The binder covers a mostly helical surface on a putative TetR-family transcriptional regulator from Actinomycetes. Two stretches, distant in sequence, form most of this surface, and each includes a short, glycine-containing loop. The binder is a nanobody that reaches them with its three variable loops, CDR1, CDR2 and CDR3.

Target sequence: MAGPARQRILDAAARLLREKGIARLTTREIALAADAAEGSITKNFGGKLGLLTTLLTSDLPELTAWRDALTPPTPRREDLRVALVRAADAAIDYYAASLPLIAGAVSDATLFEAYRATNIANGTGPQIAVQQMTAYLTAWQERGALDPTADAGALAMLFCGGAQIQAWTGYLIGPDVLPGSRADRIDQVVDTLLR

Starting nanobody: QVQLVESGGGLVQAGGSLRLSCGASGTGFYLIAMGWYRQASGKQRELVASISNLGVIKYADSVKGRFTISRDNAKNTVYLQMNSLKPEDTAVYYCKALVIYEDELRNYWGQGTQVTVSS

Computed backbone of the complex, before any changes:
Amino acid sequence: MAGPARQRILDAAARLLREKGIARLTTREIALAADAAEGSITKNFGGKLGLLTTLLTSDLPELTAWRDALTPPTPRREDLRVALVRAADAAIDYYAASLPLIAGAVSDATLFEAYRATNIANGTGPQIAVQQMTAYLTAWQERGALDPTADAGALAMLFCGGAQIQAWTGYLIGPDVLPGSRADRIDQVVDTLLR
Amino acid sequence: QVQLVESGGGLVQAGGSLRLSCGASGTGFYLIAMGWYRQASGKQRELVASISNLGVIKYADSVKGRFTISRDNAKNTVYLQMNSLKPEDTAVYYCKALVIYEDELRNYWGQGTQVTVSS
Repeated sequence: MAGPARQRILDAAARLLREKGIARLTTREIALAADAAEGSITKNFGGKLGLLTTLLTSDLPELTAWRDALTPPTPRREDLRVALVRAADAAIDYYAASLPLIAGAVSDATLFEAYRATNIANGTGPQIAVQQMTAYLTAWQERGALDPTADAGALAMLFCGGAQIQAWTGYLIGPDVLPGSRADRIDQVVDTLLR
Repeated sequence: QVQLVESGGGLVQAGGSLRLSCGASGTGFYLIAMGWYRQASGKQRELVASISNLGVIKYADSVKGRFTISRDNAKNTVYLQMNSLKPEDTAVYYCKALVIYEDELRNYWGQGTQVTVSS
């Protein structure tokens, strides 16, 4: 039986993870922040491992926002360019939000095993973003805006990789390390992909 | 402690149907996925069907369209409806649960139930 305590525990864990990272997060702190008994974490999640695994494999709001930012394909090449600029902006936000979660998931072999097993069972994980963009680029090919002989999967991987490295570098070191503005870098990556 | 209780096996004529069930009991575990594996005499255990805690279903190619997995979340129980049974489906069917329990990822297996399909 899932109750309000389950959701309070998840919300508290997500907030604390963002504030202090995964290494120092304890079930006692989470229970206190959630106004829940520490035994509730064991009951609902099988302990800290189940709680973190649940949190780390849940849909991020930034992935939903990325999906929602994908404008419908048209036959116009300029519309494709504008769409990819918008999508890249959302993708950078997603990769920045996902970094502490992925870093936490790989930091402990037991957690990584549970994270991987859960993603495999649910068909979730980092491949979803690339699959989403592959399908999106294919739809633009079908409308005639993108060269139908281009490899949509390869373009999707390059698009996602470009967004990811920008997001991760900015998160880890700061946005000013990368040359140019965020908008300029997005424009250059998209123009390069579309050459 | 997590325990799996299976039922529903037996002898059936080709073309017939059986329904297997498997309940996971215990407290303090987090269920990731449940499913059915089978092992025919002299062969390796193979996946038949699984269902995740988000409802994602997988089937072996050999059973698609004939077998249906479903679950009752309130009871932590999974069902395998087996229709259009063939002699090749004869095997011991094992329930498997993938869980997190006591801060460890664990696989639990049922004791198995025999399904025999006569020609």

Residues are numbered sequentially along each chain, not by an antibody scheme. Every structure and effect here comes from comparing computed models of the interface, not from measurement. Each round edits the parent sequence, the best nanobody so far, and is judged against it.

Round 1 makes G28A, I32L, K58A and D103E. In CDR1, Gly28 grazes target Thr42, Lys43 and Gly46, and Ile32 rests on Thr118. Lys58 in CDR2 hydrogen-bonds to the target's Ile120 backbone, while Asp103 in CDR3 bonds to the backbone of target Gly46, Lys48 and Leu49. Computed binding goes down sharply, with no reliable pose. Glutamate keeps aspartate's charge but may overreach those backbone groups, though any of the edits could be responsible.

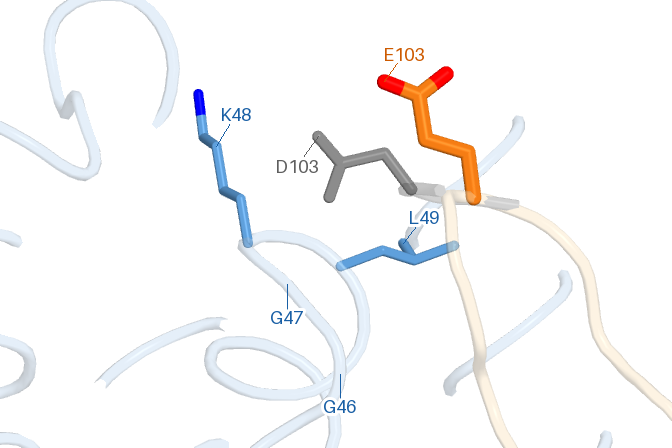
D103E beside target Gly46 to Leu49, with the old side chain gray, the new one orange and target residues blue. The close-ups each come from a single predicted structure, whose polar contacts are dashed; the description keeps to bonds found in a majority of the models.

Round 2 combines F29Y and Y30G in CDR1 with E104K and L105M in CDR3. Phe29 skims the target around Lys43, and Tyr30 lies against target Phe45 and hydrogen-bonds to Thr54. Glu104 brushes target Leu49, and Leu105 sits on Glu113 and Ala117. Predicted binding is improved, and all four edits enter the parent sequence.

Tyr29 and Lys104 touch only lightly, while Met105 adds target Ala114 to its contacts. Backbone hydrogen bonds now join binder Gly30 to target Phe45, Gly28 to Lys43, and Glu102 to Gly46. Removing the bulky ring at 30 may let the backbones approach, although no edit is tested alone.

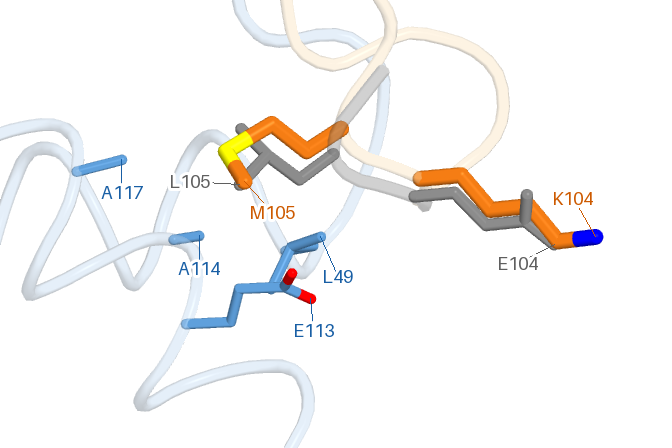
L105M and E104K with target Leu49, Glu113, Ala114 and Ala117.

Round 3 introduces G28S, S52T, N53D and L54Y. Gly28 has its backbone bond to target Lys43. The three CDR2 residues gather around target Asn122, Ser52 and Asn53 by hydrogen bonding and Leu54 by packing. The variant ranks far lower and cannot be placed with confidence. Extra bulk and a new charge may disturb this cluster.

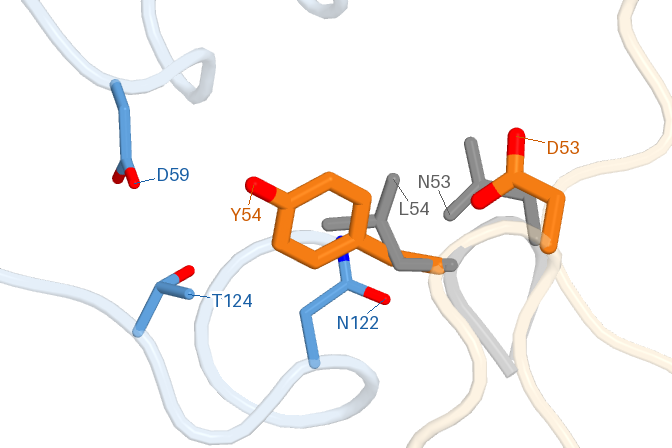
L54Y and N53D overlaid on the parent pose, near target Asp59, Asn122 and Thr124.

Round 4 brings L54I, V56T and R106K. Leu54 and Val56 both lean on target Asn122, and Arg106 in CDR3 has no consistent partner. The set is predicted to be beneficial and is carried forward. Ile54 keeps the packing, Lys106 remains free, and Thr56 adds a hydrogen bond to the target's Asn122 backbone. Threonine offers a hydroxyl in nearly the shape of valine, which plausibly contributes.

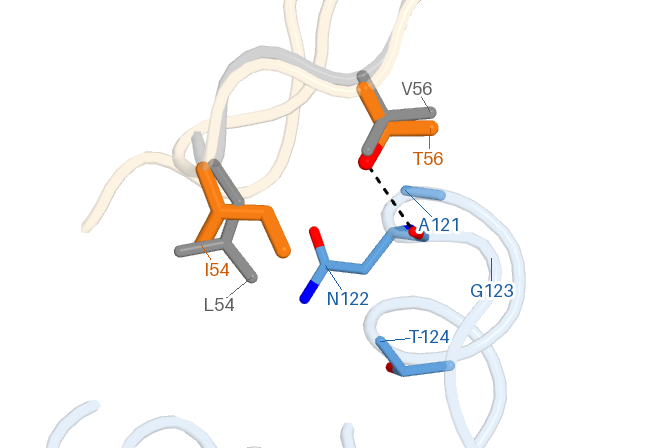
V56T and L54I beside target Ala121 to Thr124.

Round 5 rewrites CDR3 with L98K, Y101D, E102M and D103E. Leu98 grazes target Ala117 and Tyr101 grazes Gly46, while Glu102 and Asp103 both bond to the Gly46 backbone. These edits are expected to reduce affinity greatly, and no dependable pose emerges. D103E is shared with round 1, but the rearranged charges could also unsettle the loop.

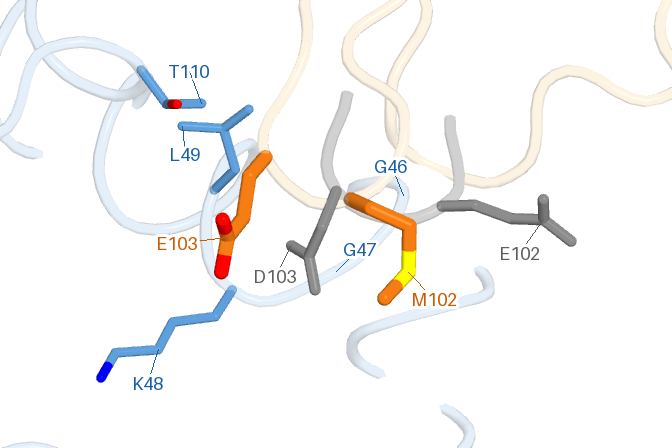
D103E and E102M overlaid on the parent pose, with target Gly46 to Leu49 and Thr110.

Round 6 tries I32E, N53W and E102L. Ile32 rests on target Thr118, Asn53 now only brushes Arg6 and Asn122, and Glu102 bonds to Gly46. Predicted binding is much reduced, leaving the placement uncertain. One possible cost is putting a carboxylate where a nonpolar side chain packs.

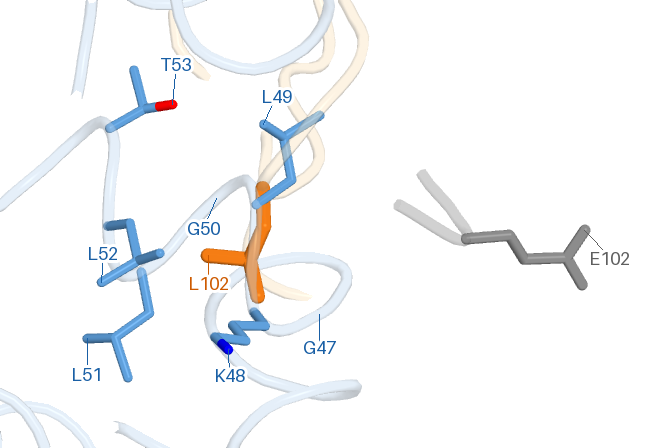
E102L overlaid on the parent pose, beside target Gly47 to Thr53.

Round 7 makes G30D, T56S, L98G and Y101W. Gly30 and Thr56 bond to the backbone of target Phe45 and Asn122 respectively, while Leu98 and Tyr101 make glancing contacts. Computed binding drops steeply, without a credible pose. Serine keeps the hydroxyl at 56, so the trouble may lie in the lost methyl, crowding at 30 or the altered CDR3.

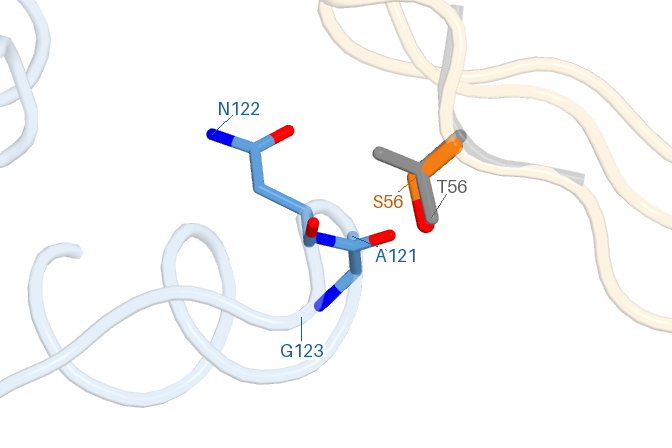
T56S overlaid on the parent pose, with target Ala121, Asn122 and Gly123.

In round 8 the edits are G30I, I54T and D103Y. Gly30 pairs with target Phe45, Ile54 touches Asn122, and Asp103 bonds to Gly46, Lys48 and Leu49. The combination is predicted to be strongly deleterious, and no trustworthy pose remains. Target Lys48 and Leu49 begin a helix, where exposed backbone NH groups suit a short carboxylate. Tyrosine probably cannot fill that role.

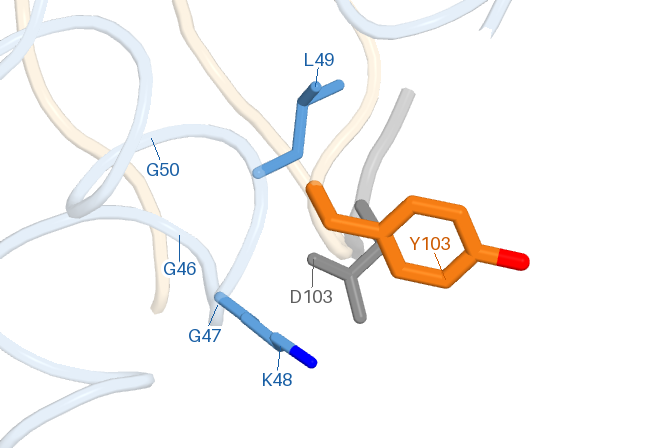
D103Y overlaid on the parent pose, against target Gly46 to Gly50.

Round 9 applies Y29F, N53Y and Y101H. All three old residues touch lightly: Tyr29 along target Thr42 to Gly46, Asn53 at Arg6 and Asn122, and Tyr101 at Gly46. The predicted effect is neutral, so the parent sequence stays. Tyr53 packs against target Arg6 and hydrogen-bonds to it, binder Ile100 loses touch with target Thr53, and Phe29 and His101 remain marginal. The gain and loss may cancel.

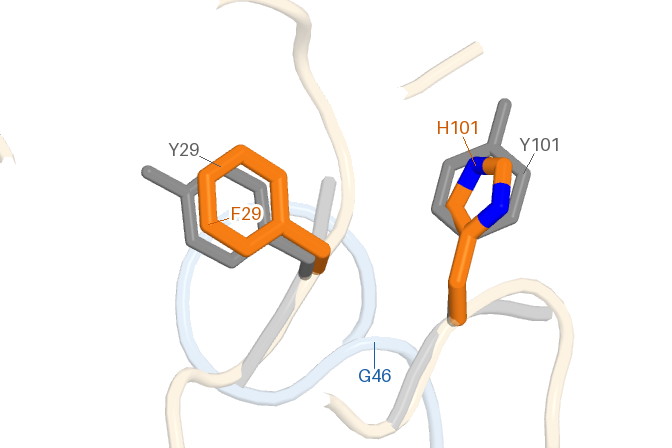
Y29F and Y101H with target Gly46.

Round 10 makes G28A, L98G and I100V. In this parent sequence Gly28 only skims target Thr42, Lys43 and Gly46. Leu98 grazes target Ala117, and Ile100 nestles against Leu49, Gly50 and Thr53. The design ranks much lower, with its pose unresolved. Valine may underfill that patch, and exchanging glycines in or out could change both loops' shapes.

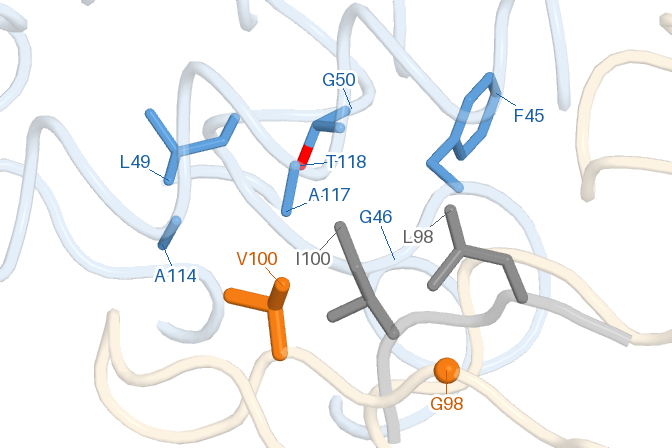
I100V and L98G with target residues including Leu49, Gly50 and Ala117.

Round 11 combines Y29L, T56Q, I100D and Y101F. The two tyrosines lightly touch the target around Gly46, Thr56 bonds to Asn122, and Ile100 covers Leu49, Gly50 and Thr53. A large loss of affinity is expected, and the complex has no well-supported arrangement. Aspartate seems a poor match for the largely nonpolar patch under position 100.

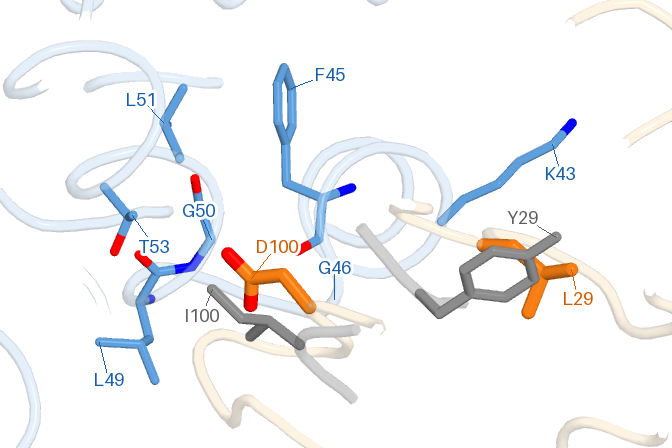
I100D and Y29L overlaid on the parent pose, near target Lys43, Phe45, Leu49 and Thr53.

Round 12 introduces G28L, N53S, D103T and K104R. Asp103 holds the target backbone at Gly46, Lys48 and Leu49, whereas Gly28, Asn53 and Lys104 make only faint contacts. Predicted binding falls heavily, and no pose is convincing. Threonine can accept hydrogen bonds but lacks aspartate's charge, and leucine may strain a loop that has glycine at 28.

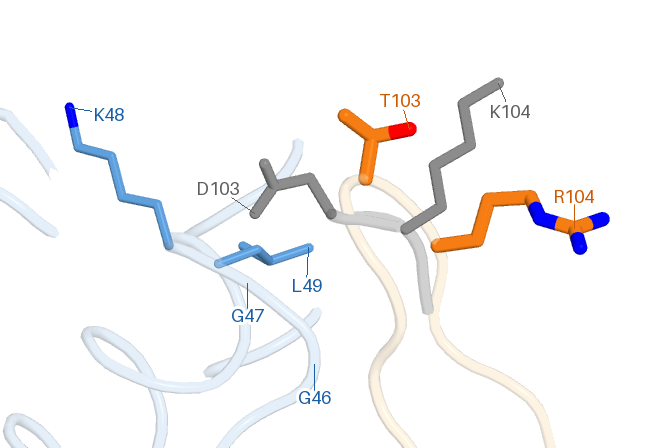
D103T and K104R beside target Gly46 to Leu49.

Round 13 tests T56S, I100Q and D103V. Thr56 engages target Asn122, and Ile100 and Asp103 both press against Leu49. This variant ranks far below the parent sequence and has no reliable placement. The CDR3 edits put a polar group on a nonpolar patch and a hydrocarbon beside backbone NH groups, both likely mismatches.

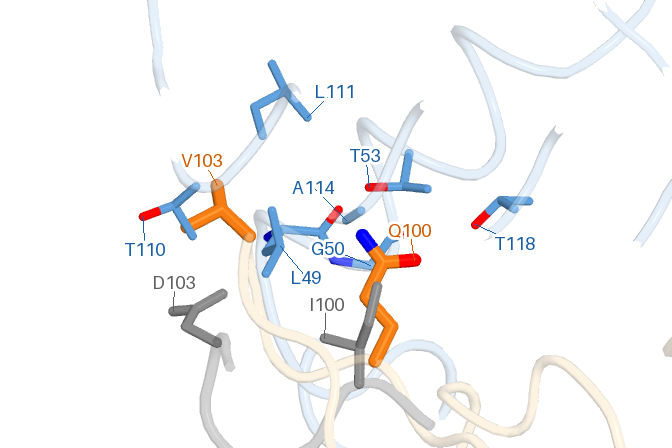
D103V and I100Q overlaid on the parent pose, with target residues including Leu49, Gly50 and Thr53.

Round 14 makes Y29Q, T56Q, E102S and D103I. Tyr29 skims target Thr42 to Gly46, Thr56 bonds to Asn122, and Glu102 and Asp103 meet the Gly46 backbone. The edits are predicted to be highly deleterious, with no dependable pose. Isoleucine has no side-chain acceptor to replace aspartate's, though the other edits may share the blame.

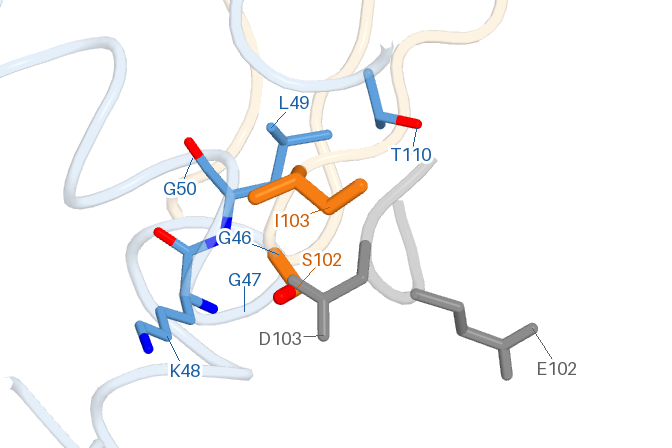
D103I and E102S overlaid on the parent pose, with target Gly46 to Gly50 and Thr110.

Round 15 restores four starting residues through Y29F, G30Y, T56V and M105L. Tyr29 touches lightly, Gly30 and Thr56 bond to target Phe45 and Asn122, and Met105 spans Glu113, Ala114 and Ala117. Computed binding goes down markedly. Tyr30 regains its packing on target Phe45 and its bond to Thr54, but the hydrogen bonds from binder positions 30, 56 and 102 to the target backbone disappear, and Leu105 misses Ala114. The ring's contacts apparently cannot offset these losses.

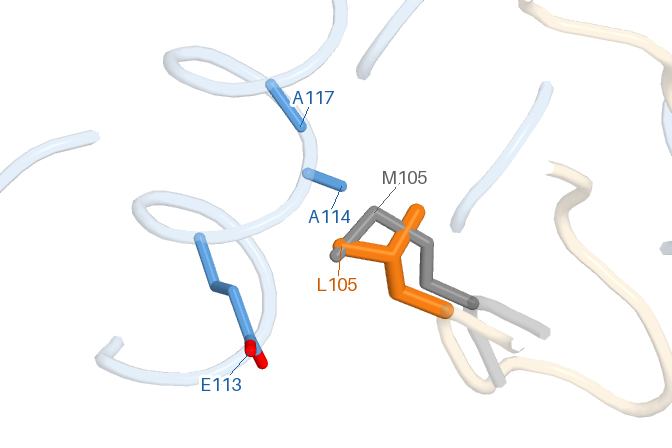
M105L against target Glu113, Ala114 and Ala117.

Round 16 tries G30Y, I54L and E102D. Gly30 and Glu102 pair with the backbone of target Phe45 and Gly46, and Ile54 rests on Asn122. Predicted binding is greatly reduced. Leu54 keeps its contact, and Tyr30 lies on target Phe45 and Gly50 and bonds to Thr54, but both backbone pairings are gone. The parallel with round 15 suggests that tyrosine at 30 holds the backbones apart.

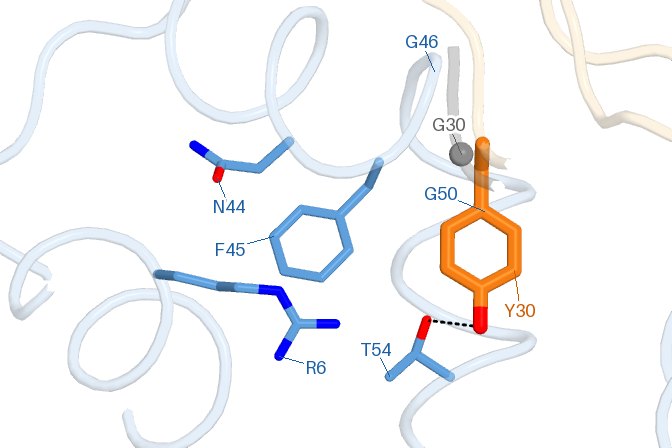
G30Y among target residues including Phe45, Gly46, Gly50 and Thr54.

Round 17 brings Y29H, I54S and K58F. Tyr29 brushes target Thr42 to Gly46, Ile54 leans on Asn122, and Lys58 bonds to the Ile120 backbone. The variant ranks far lower, and the nanobody shifts position. His29 bonds to the target's Lys43 backbone, Phe58 packs on Asn122 and Gly123, and Ser54 leaves Asn122. Binder Ser50 and Asn53 gain hydrogen bonds, but Gly30 loses its bond to target Phe45 and Ser52 its bond to Asn122. The new contacts seem not to repay the disruption.

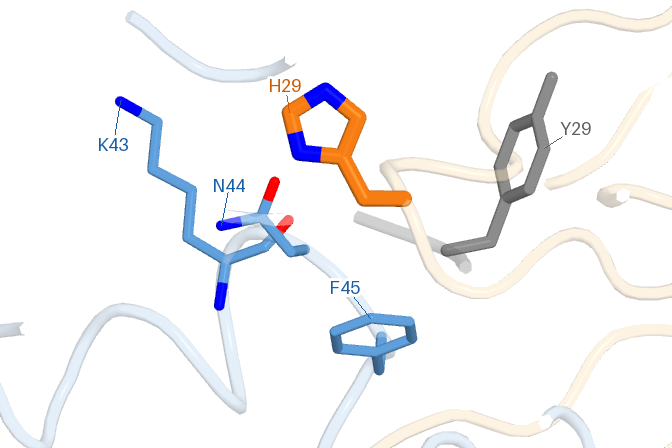
Y29H with target Lys43, Asn44 and Phe45, the old binder overlaid on the new pose.

The best design is the parent sequence from round 4, carrying F29Y, Y30G, L54I, V56T, E104K, L105M and R106K. It ranks far above the start, and its predicted interface is moderately confident.

Final nanobody: QVQLVESGGGLVQAGGSLRLSCGASGTGYGLIAMGWYRQASGKQRELVASISNIGTIKYADSVKGRFTISRDNAKNTVYLQMNSLKPEDTAVYYCKALVIYEDKMKNYWGQGTQVTVSS

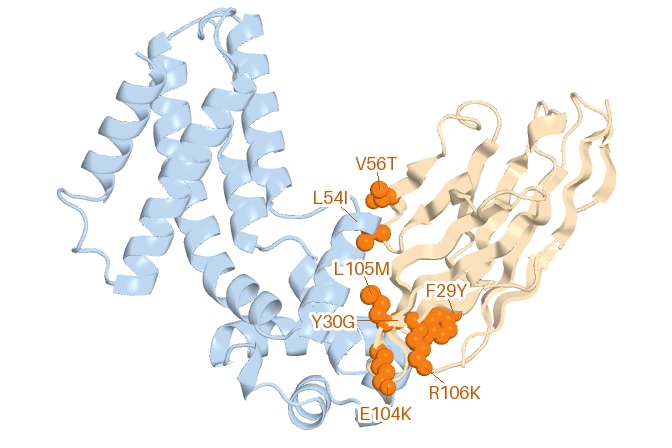
The whole final complex, with the target pale blue, the binder pale orange and side chains that differ from the start as orange spheres.

The predictions favor a binder that meets this target's exposed backbone closely. Glycine at binder position 30 pairs with target Phe45, Glu102 pairs with Gly46, and the short carboxylate of Asp103 suits the helix start at Lys48 and Leu49. Around target Asn122, the favored arrangement has small hydroxyl side chains at 52 and 56, an aliphatic one at 54, and Lys58 reaching the Ile120 backbone. Nonpolar packing completes the interface: Ile32 on target Thr118, Ile100 on Leu49, Gly50 and Thr53, and Met105 across Glu113, Ala114 and Ala117.

The predictions argue against adding a side chain at 28 or 30, replacing Asp103, or putting smaller or polar residues at 100. The lightly engaged positions 29, 53 and 101 tolerate one joint change to aromatic residues. Because edits always come in groups, each single-position preference remains an inference.